The target is a surface-adhesin E family protein from Fundidesulfovibrio.

Target sequence: MLAICTGLLQSGLAQAQPQTQAQPKAQAQPQTQPQTQAQPKAQAQPQTQTQELMQYATKNGDEILYDKGSVREEGKGVFSFINVVRMSEENAKKYSSQQGYSDVCHKSMQIMAMDCGAKSYVIKKVVDSDKSGKILNSIDPEDQKFKPIVSGSAMESLQAIICK

Starting minibinder: VIDVSAVKSMSFAELYFILLQVYKKKIRKTKKKKKSKKKQKKEEKKIREKIRILALELFLNKGGEKEFKEAVRELLQ

Co-folded model of the target and the binder:
């Protein structure tokens, strides 16, 4: 996996169009990590939306993670969850230039469903955001057909985690 | 230059770029008198969204050359 590419093609399609996609979590984005507890002030911290991003793959300079707290069983061995591709700075700049974003997209988040019995998955929504959590663009894919998980893929690694 | 044999080692950005180039070649071939800029812009937006999904699938559920060719076929279909 050292094959680095020639993606030097950033045709700077700069276009300042910050889309404010009111994702229920893209705001108040405090990189909340397990923080302090045992605080003497003992105030019950409200349940803020904290992402538990767990990295399950690294590929070509990009980190691939999922939000452990977002996993929900929709029934019959089908789970929904949030997946995140967190790009290296170099890859983020290339991608953002190709998209024409005015800011650098550091994360591409996907809402997914995975069918553990059929060993398949589908991407239900994609949200691109910058480092500060500002939403740059989002799409709802028209094709909602589940696709088989390919052996050796990052999705297979995630399947092993989510489907036990 | 597109080397499909290297698809397995590409980053997400590279996959997006390559599929975008495939689309651009198609659009030069099918450039007709457009009905309106608004309709053309809407079509381009939809295809770029499809390219992003295909690139994500190739990146996350990666396959090799066969899967890339299928994605191209779907994109150009």

All structures and changes in binding described here are computed, not measured in the lab.

## Variant 1

Do proline in place of Lys8, aspartate in place of Glu57 and methionine in place of Leu60 make the starting binder better or worse?

Prediction: Better, and all three carry forward. The shorter Asp57 keeps the salt bridge to target Lys147 and adds a hydrogen bond to target Tyr121. Met60 retains leucine's contacts and also reaches target Met112, perhaps filling that hydrophobic patch more fully. No single replacement can be credited.

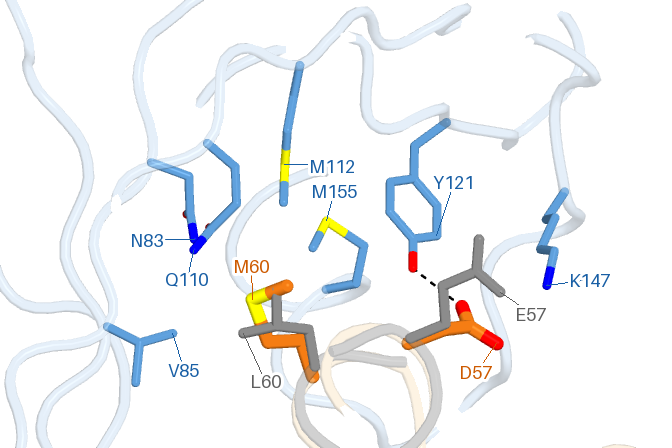
Methionine in place of Leu60 and aspartate in place of Glu57 near target Met112, Tyr121 and Lys147, with old side chains gray, new ones orange and target residues blue. Each close-up shows one of several predicted models, with close polar atoms joined by dashes; only those that persist from model to model count as bonds in the text.

## Variant 2

Do tryptophan in place of the binder's Phe59 and tyrosine in place of its Met60 favor binding or disfavor it?

Prediction: They disfavor it, so both are dropped. Trp59 adds a hydrogen bond to target Asn60, and Tyr60 bonds to target Asn83 and Gln110. However, binder Phe12, Arg52 and Ile53 lose contacts, suggesting that the bulkier pair disturbs the fit elsewhere.

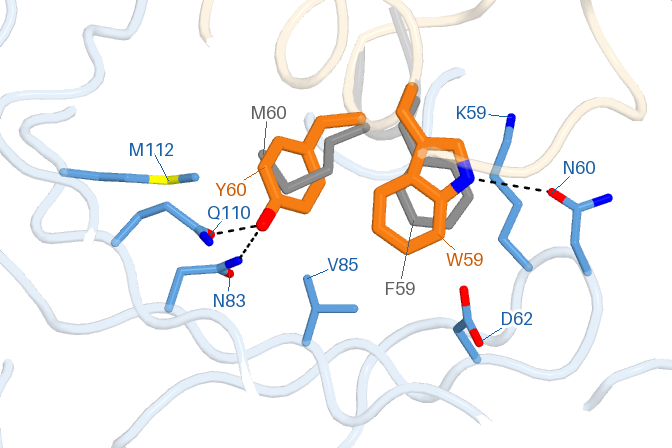
Tryptophan in place of Phe59 and tyrosine in place of Met60, near target Asn60, Asn83 and Gln110.

## Variant 3

Do asparagine in place of Arg48, tyrosine in place of Leu58 and glutamate in place of Gly63 hurt the binder?

Prediction: Yes, they hurt binding and are discarded. Asn48 loses arginine's hydrogen bond to the backbone of target Gln98, while Tyr58 and Glu63 only graze the target. Binder Phe59 also slips away from target Val85, and new contacts elsewhere apparently fail to compensate.

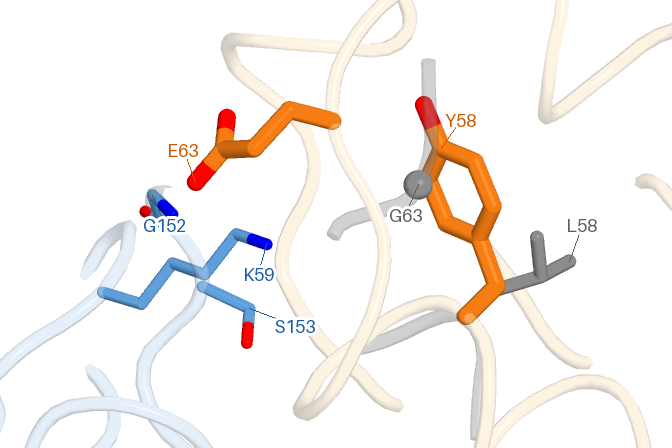
Tyrosine in place of Leu58 and glutamate in place of Gly63, near target Lys59, Gly152 and Ser153.

## Variant 4

With valine in place of Ile53, serine in place of Asp57 and phenylalanine in place of Met60, is the binder better, worse or the same?

Prediction: Worse, so variant 1 remains the best design so far. Phe60 touches more of the target, but Val53 no longer reaches target Ile139. Ser57 gives up the bonds to target Tyr121 and Lys147, making the missing negative charge a plausible cause.

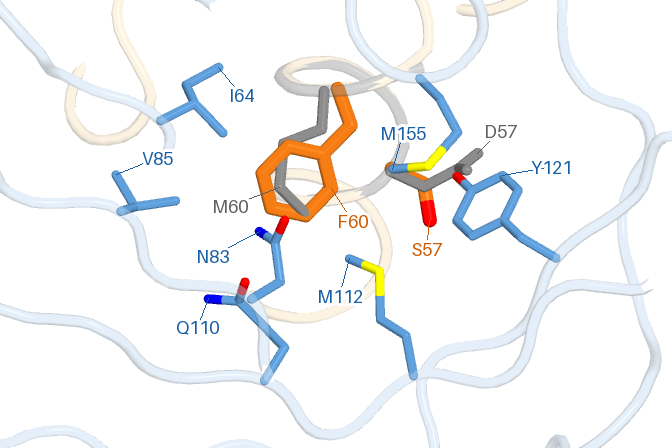
Serine in place of Asp57 and phenylalanine in place of Met60, near target Met112 and Tyr121, with the old binder overlaid on the new pose.

## Variant 5

Do tyrosine in place of Ser9, phenylalanine in place of Tyr16 and leucine in place of Phe59 make a better or a worse binder?

Prediction: A better binder, and all three are kept. Phe16 still rests against target Gln98 and Gln99, and Leu59 against target Lys59, Ile64 and Val85. Yet the old residues' hydrogen bonds to target Asn60, Gln99 and Lys59 disappear, so the contacts do not explain the gain.

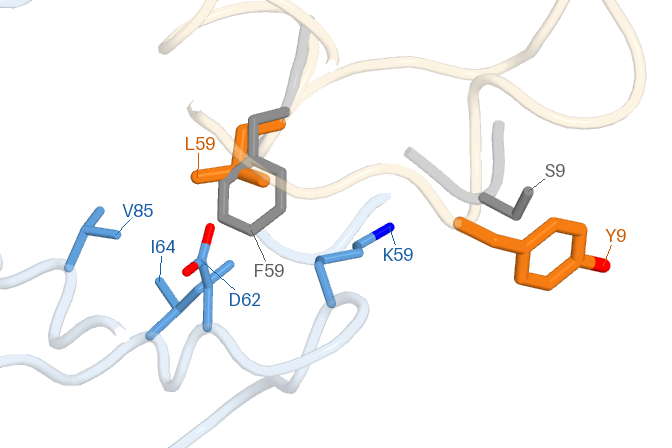
Tyrosine in place of Ser9 and leucine in place of Phe59, with target Lys59, Ile64 and Val85.

## Variant 6

Do isoleucine in place of Phe16, glutamine in place of Arg48 and lysine in place of Arg52 favor binding or disfavor it?

Prediction: Neither, it seems, and none is kept. Lys52 preserves the salt bridge to target Asp128 and most of arginine's hydrogen bonds, while Ile16 trades target Gln99 for Tyr95. Gln48 loses the bond to target Gln98, which therefore looks dispensable.

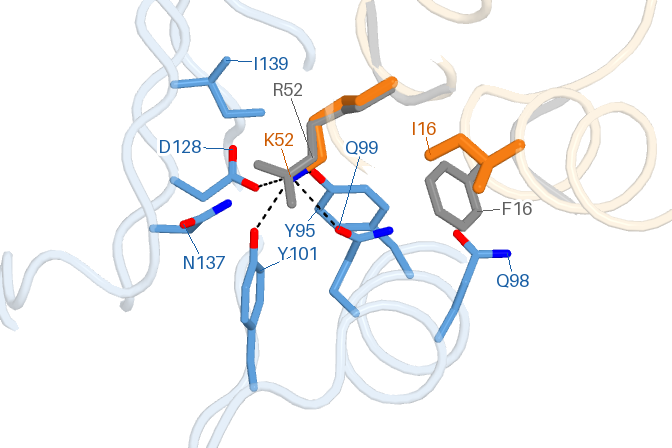
Isoleucine in place of Phe16 and lysine in place of Arg52, near target Tyr95, Gln98 and Asp128.

## Variant 7

Do isoleucine in place of Leu56 and glutamine in place of Leu59 hurt the binder?

Prediction: Yes, binding suffers, and both are dropped. Ile56 meets the same target residues as leucine. Gln59 gains a hydrogen bond to target Asp62 but leaves target Ile64 and Val85, a greasy surface that probably suits a polar amide poorly.

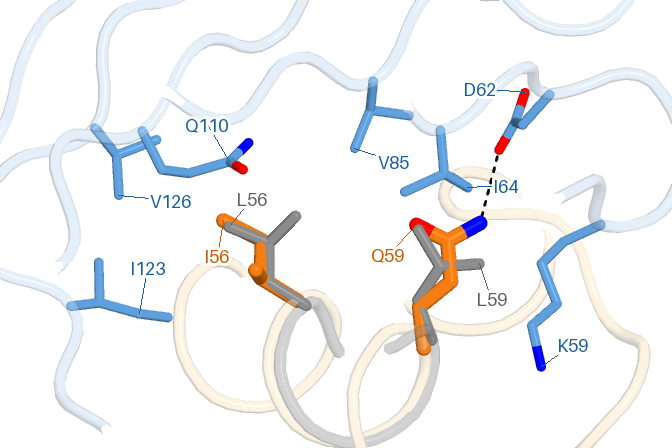
Isoleucine in place of Leu56 and glutamine in place of Leu59, near target Asp62, Ile64, Val85 and Ile123.

## Variant 8

Is the variant with tryptophan in place of Ser11 and proline in place of Arg48 better than the best design so far, worse or the same?

Prediction: Far worse, and it is discarded. Trp11 settles against target Asn60, Asn91 and Lys94, where serine made little contact. Pro48 loses the bond to target Gln98, but glutamine did too without evident cost. Proline's tendency to disrupt helices is a likelier cause, since it sits in the binder's third helix, though tryptophan may contribute.

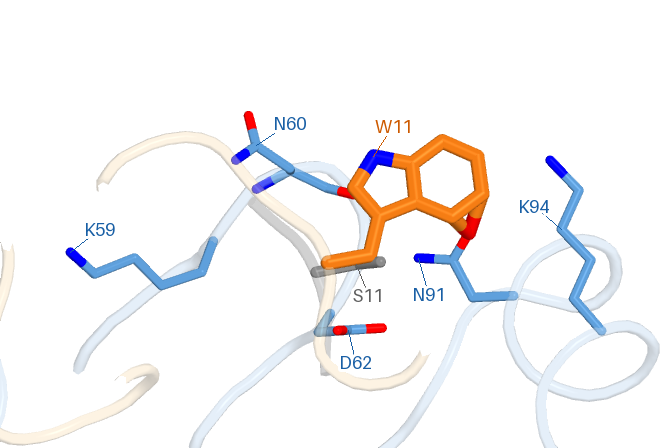
Tryptophan in place of Ser11, near target Asn60, Asn91 and Lys94.

## Variant 9

Do serine in place of Ala13 and tyrosine in place of Arg52 make the binder better or worse?

Prediction: Worse, so neither stays. Ser13 keeps alanine's contacts. Tyr52 hydrogen-bonds to target Ser108 and Asp128, but forfeits arginine's salt bridge and its bonds to target Tyr95, Gln99, Tyr101 and Asn137. A rigid ring may fit this polar site awkwardly.

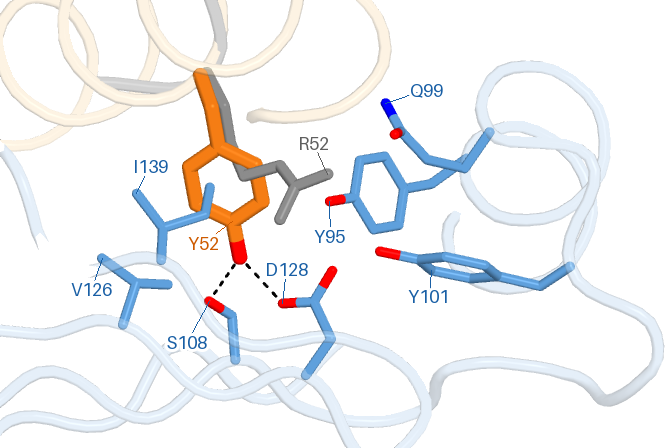
Tyrosine in place of Arg52, near target Tyr95, Ser108 and Asp128.

## Variant 10

Do glutamine in place of Arg48, phenylalanine in place of Met60 and histidine in place of Glu67 favor binding or disfavor it?

Prediction: Apparently neither, and none carries forward. Phe60 adds contact with target Val85, Gln110 and Ile123, and His67 stays against target Val150. Meanwhile, Gln48 disengages and binder Arg52 loses its salt bridge. Phenylalanine seems tolerable here, which points to the other replacements as variant 4's problem.

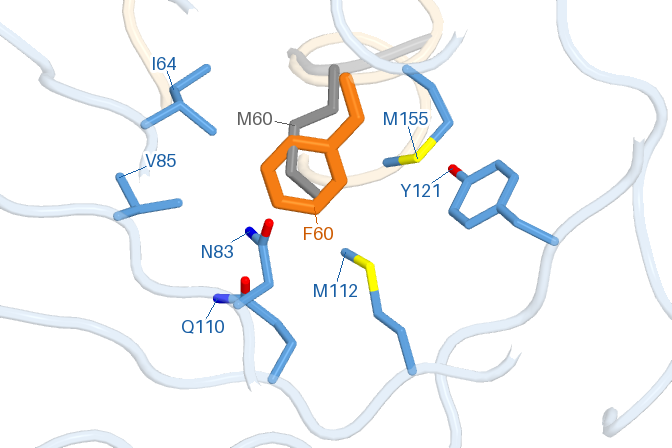
Phenylalanine in place of Met60 near target Val85, Gln110 and Met112, with the old binder overlaid on the new pose.

## Variant 11

Do glutamine in place of Ala13, methionine in place of Gly63 and arginine in place of Glu74 hurt the binder?

Prediction: Yes, severely, and all are dropped. Gln13 leaves target Tyr95 for Lys94 and loses the backbone hydrogen bond to target Gln98. Arg74 gives up a salt bridge to target Lys147. Met63 finds no lasting partner and may strain a loop that glycine kept flexible. Any of these could contribute.

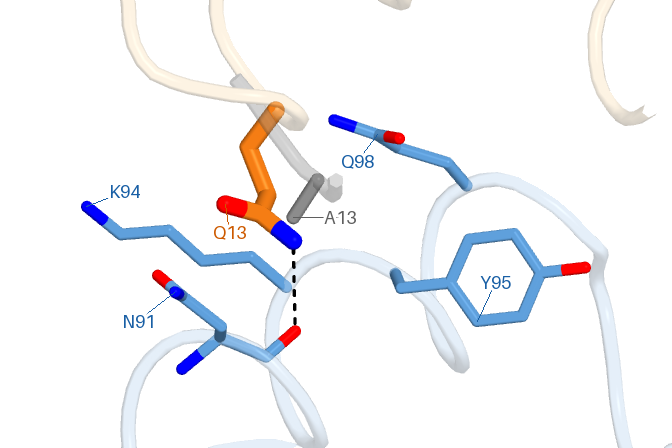
Glutamine in place of Ala13, near target Lys94, Tyr95 and Gln98.

## Variant 12

With threonine in place of Arg52 and tyrosine in place of Lys62, is the binder better, worse or the same?

Prediction: Better, making this the best design so far. Thr52 keeps a hydrogen bond to target Gln99 and contact with target Ile139, but sheds the rest of arginine's network. Tyr62, like lysine, only skims the surface. Binder Phe12 now meets target Val85 and Met87, and binder Phe16 meets target Tyr95, so a smaller residue at 52 may let the second helix settle closer. Neither replacement is tested alone.

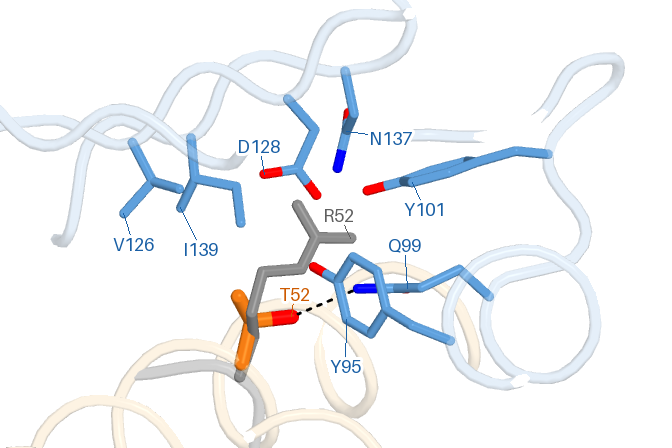
Threonine in place of Arg52, with target Gln99, Asp128 and Ile139.

## Variant 13

Do serine in place of Asn61 and proline in place of Glu67 give a better or a worse binder?

Prediction: A worse binder, so both are discarded. In its loop, Ser61 still bonds to the backbone of target Pro148 and Val150, but seems too short to reach target Ser153 and Met155. Pro67 loosens contact with target Val150 and may also unsettle the binder's fourth helix.

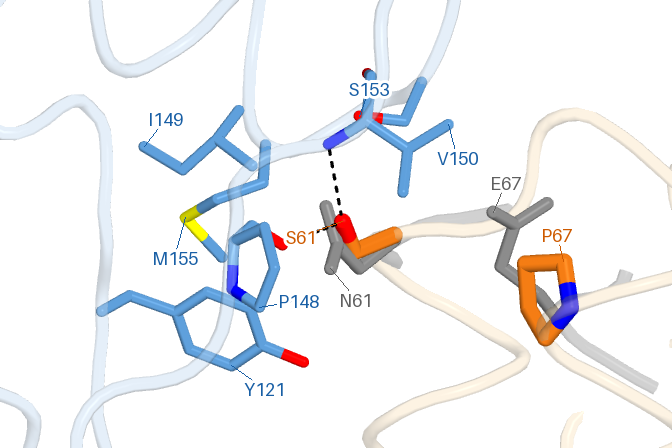
Serine in place of Asn61 and proline in place of Glu67, near target Val150, Ser153 and Met155.

## Variant 14

Do serine in place of Ala13, arginine in place of Glu49 and valine in place of Ile53 favor binding or disfavor it?

Prediction: Neither, it seems, and none is kept. Ser13 stays against target Tyr95 and adds target Lys94, while Val53 holds on to target Pro141. Arg49 leans on target Ile139 as glutamate did, suggesting that charge matters little there.

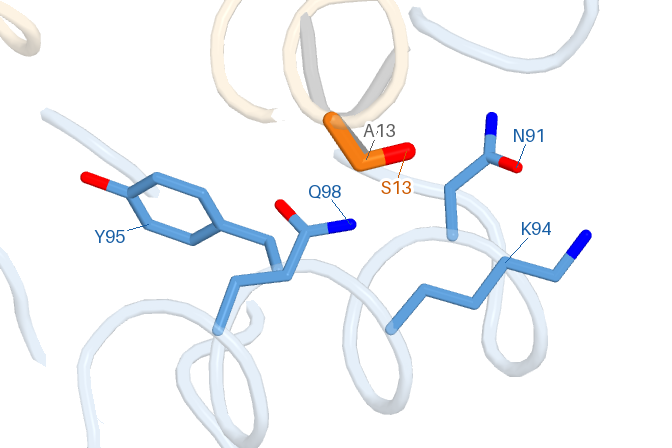
Serine in place of Ala13, near target Lys94 and Tyr95.

## Variant 15

Do tryptophan in place of Leu20, arginine in place of Glu49 and lysine in place of Arg73 hurt the binder?

Prediction: No, binding is essentially unchanged, and variant 12 stays. Arg49 again preserves contact with target Ile139. Trp20 loses only leucine's faint touch on target Gln98, and position 73 engages the target with neither side chain.

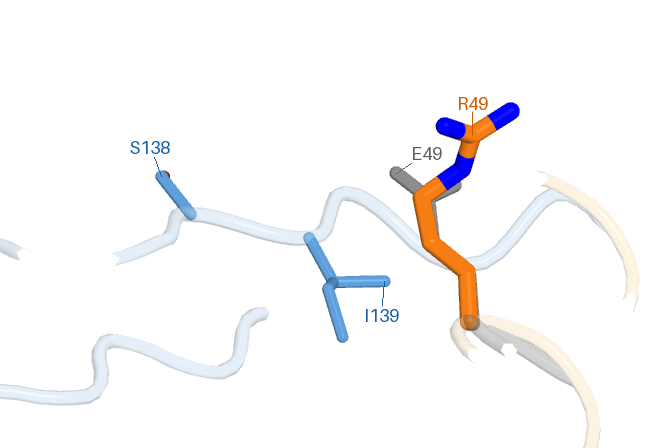
Arginine in place of Glu49, near target Ser138 and Ile139.

## Variant 16

With serine in place of Ala13, arginine in place of Glu49 and alanine in place of Glu65, is the binder better, worse or the same?

Prediction: The same, so nothing carries forward. Ser13 and Arg49 repeat their contacts from variant 14. Position 65, in the fourth helix, has no stable target partner before or after.

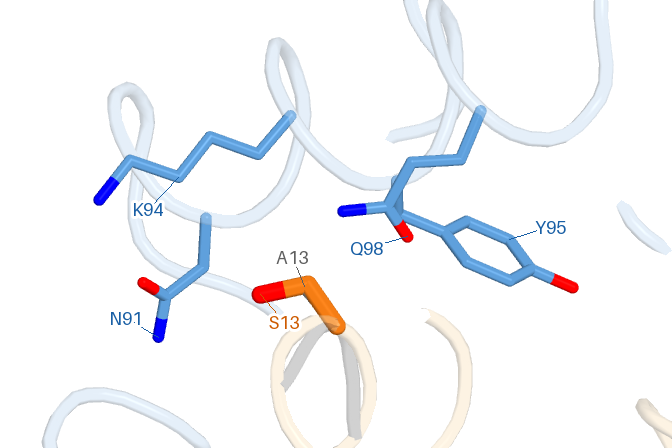
Serine in place of Ala13, with target Asn91, Lys94, Tyr95 and Gln98.

## Variant 17

Do arginine in place of Tyr9, glutamate in place of Lys46 and phenylalanine in place of Leu59 make the binder better or worse?

Prediction: Neither; it stays comparable, and none is kept. Arg9 and Phe59 restore backbone hydrogen bonds to target Asn60 and Lys59, while binder Pro8 loses its own to target Lys59. Glu46 gives up only a glancing contact with target Glu142. Both leucine and phenylalanine appear acceptable at binder position 59.

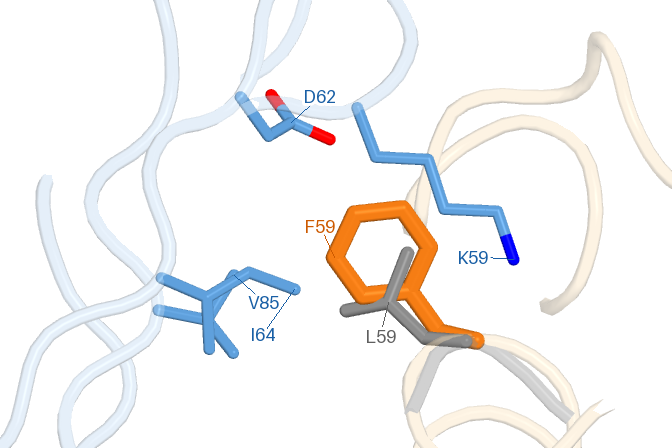
Phenylalanine in place of Leu59, near target Lys59, Asp62, Ile64 and Val85.

## The final design

Variant 12 is the best overall and is predicted to bind far better than the starting design. Its replacements are Pro8, Tyr9, Phe16, Thr52, Asp57, Leu59, Met60 and Tyr62.

Final sequence: VIDVSAVPYMSFAELFFILLQVYKKKIRKTKKKKKSKKKQKKEEKKIREKITILALDLLMNYGGEKEFKEAVRELLQ

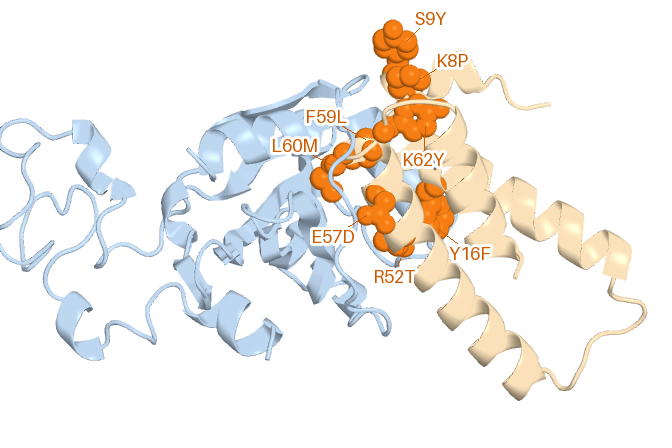
The final complex, with the target pale blue, the binder pale orange and side chains that differ from the start as orange spheres.

## What this target wants

The predictions favor a hydrophobic face on the binder's third helix: Leu56 against target Ile123 and Val126, leucine or phenylalanine at 59 against target Ile64 and Val85, and methionine, or possibly phenylalanine, at 60 against target Ile64, Met112 and Met155. On the second helix, they favor aromatic Phe12 and Phe16, with a small residue at 13, gathered around target Tyr95.

Beside this core, the favored polar residues are Asp57, pairing with target Lys147 and Tyr121, and Asn61, bonding to the target loop from Pro148 to Ser153. Binder position 52 accepts threonine, arginine or lysine and does not appear to need a salt bridge.

The predictions argue against proline at the binder's helical positions 48 and 67, glutamine at 13 or 59, tyrosine at 52, serine at 57 or 61, and tryptophan at 59 paired with tyrosine at 60. Every variant combines replacements, so these preferences remain inferences.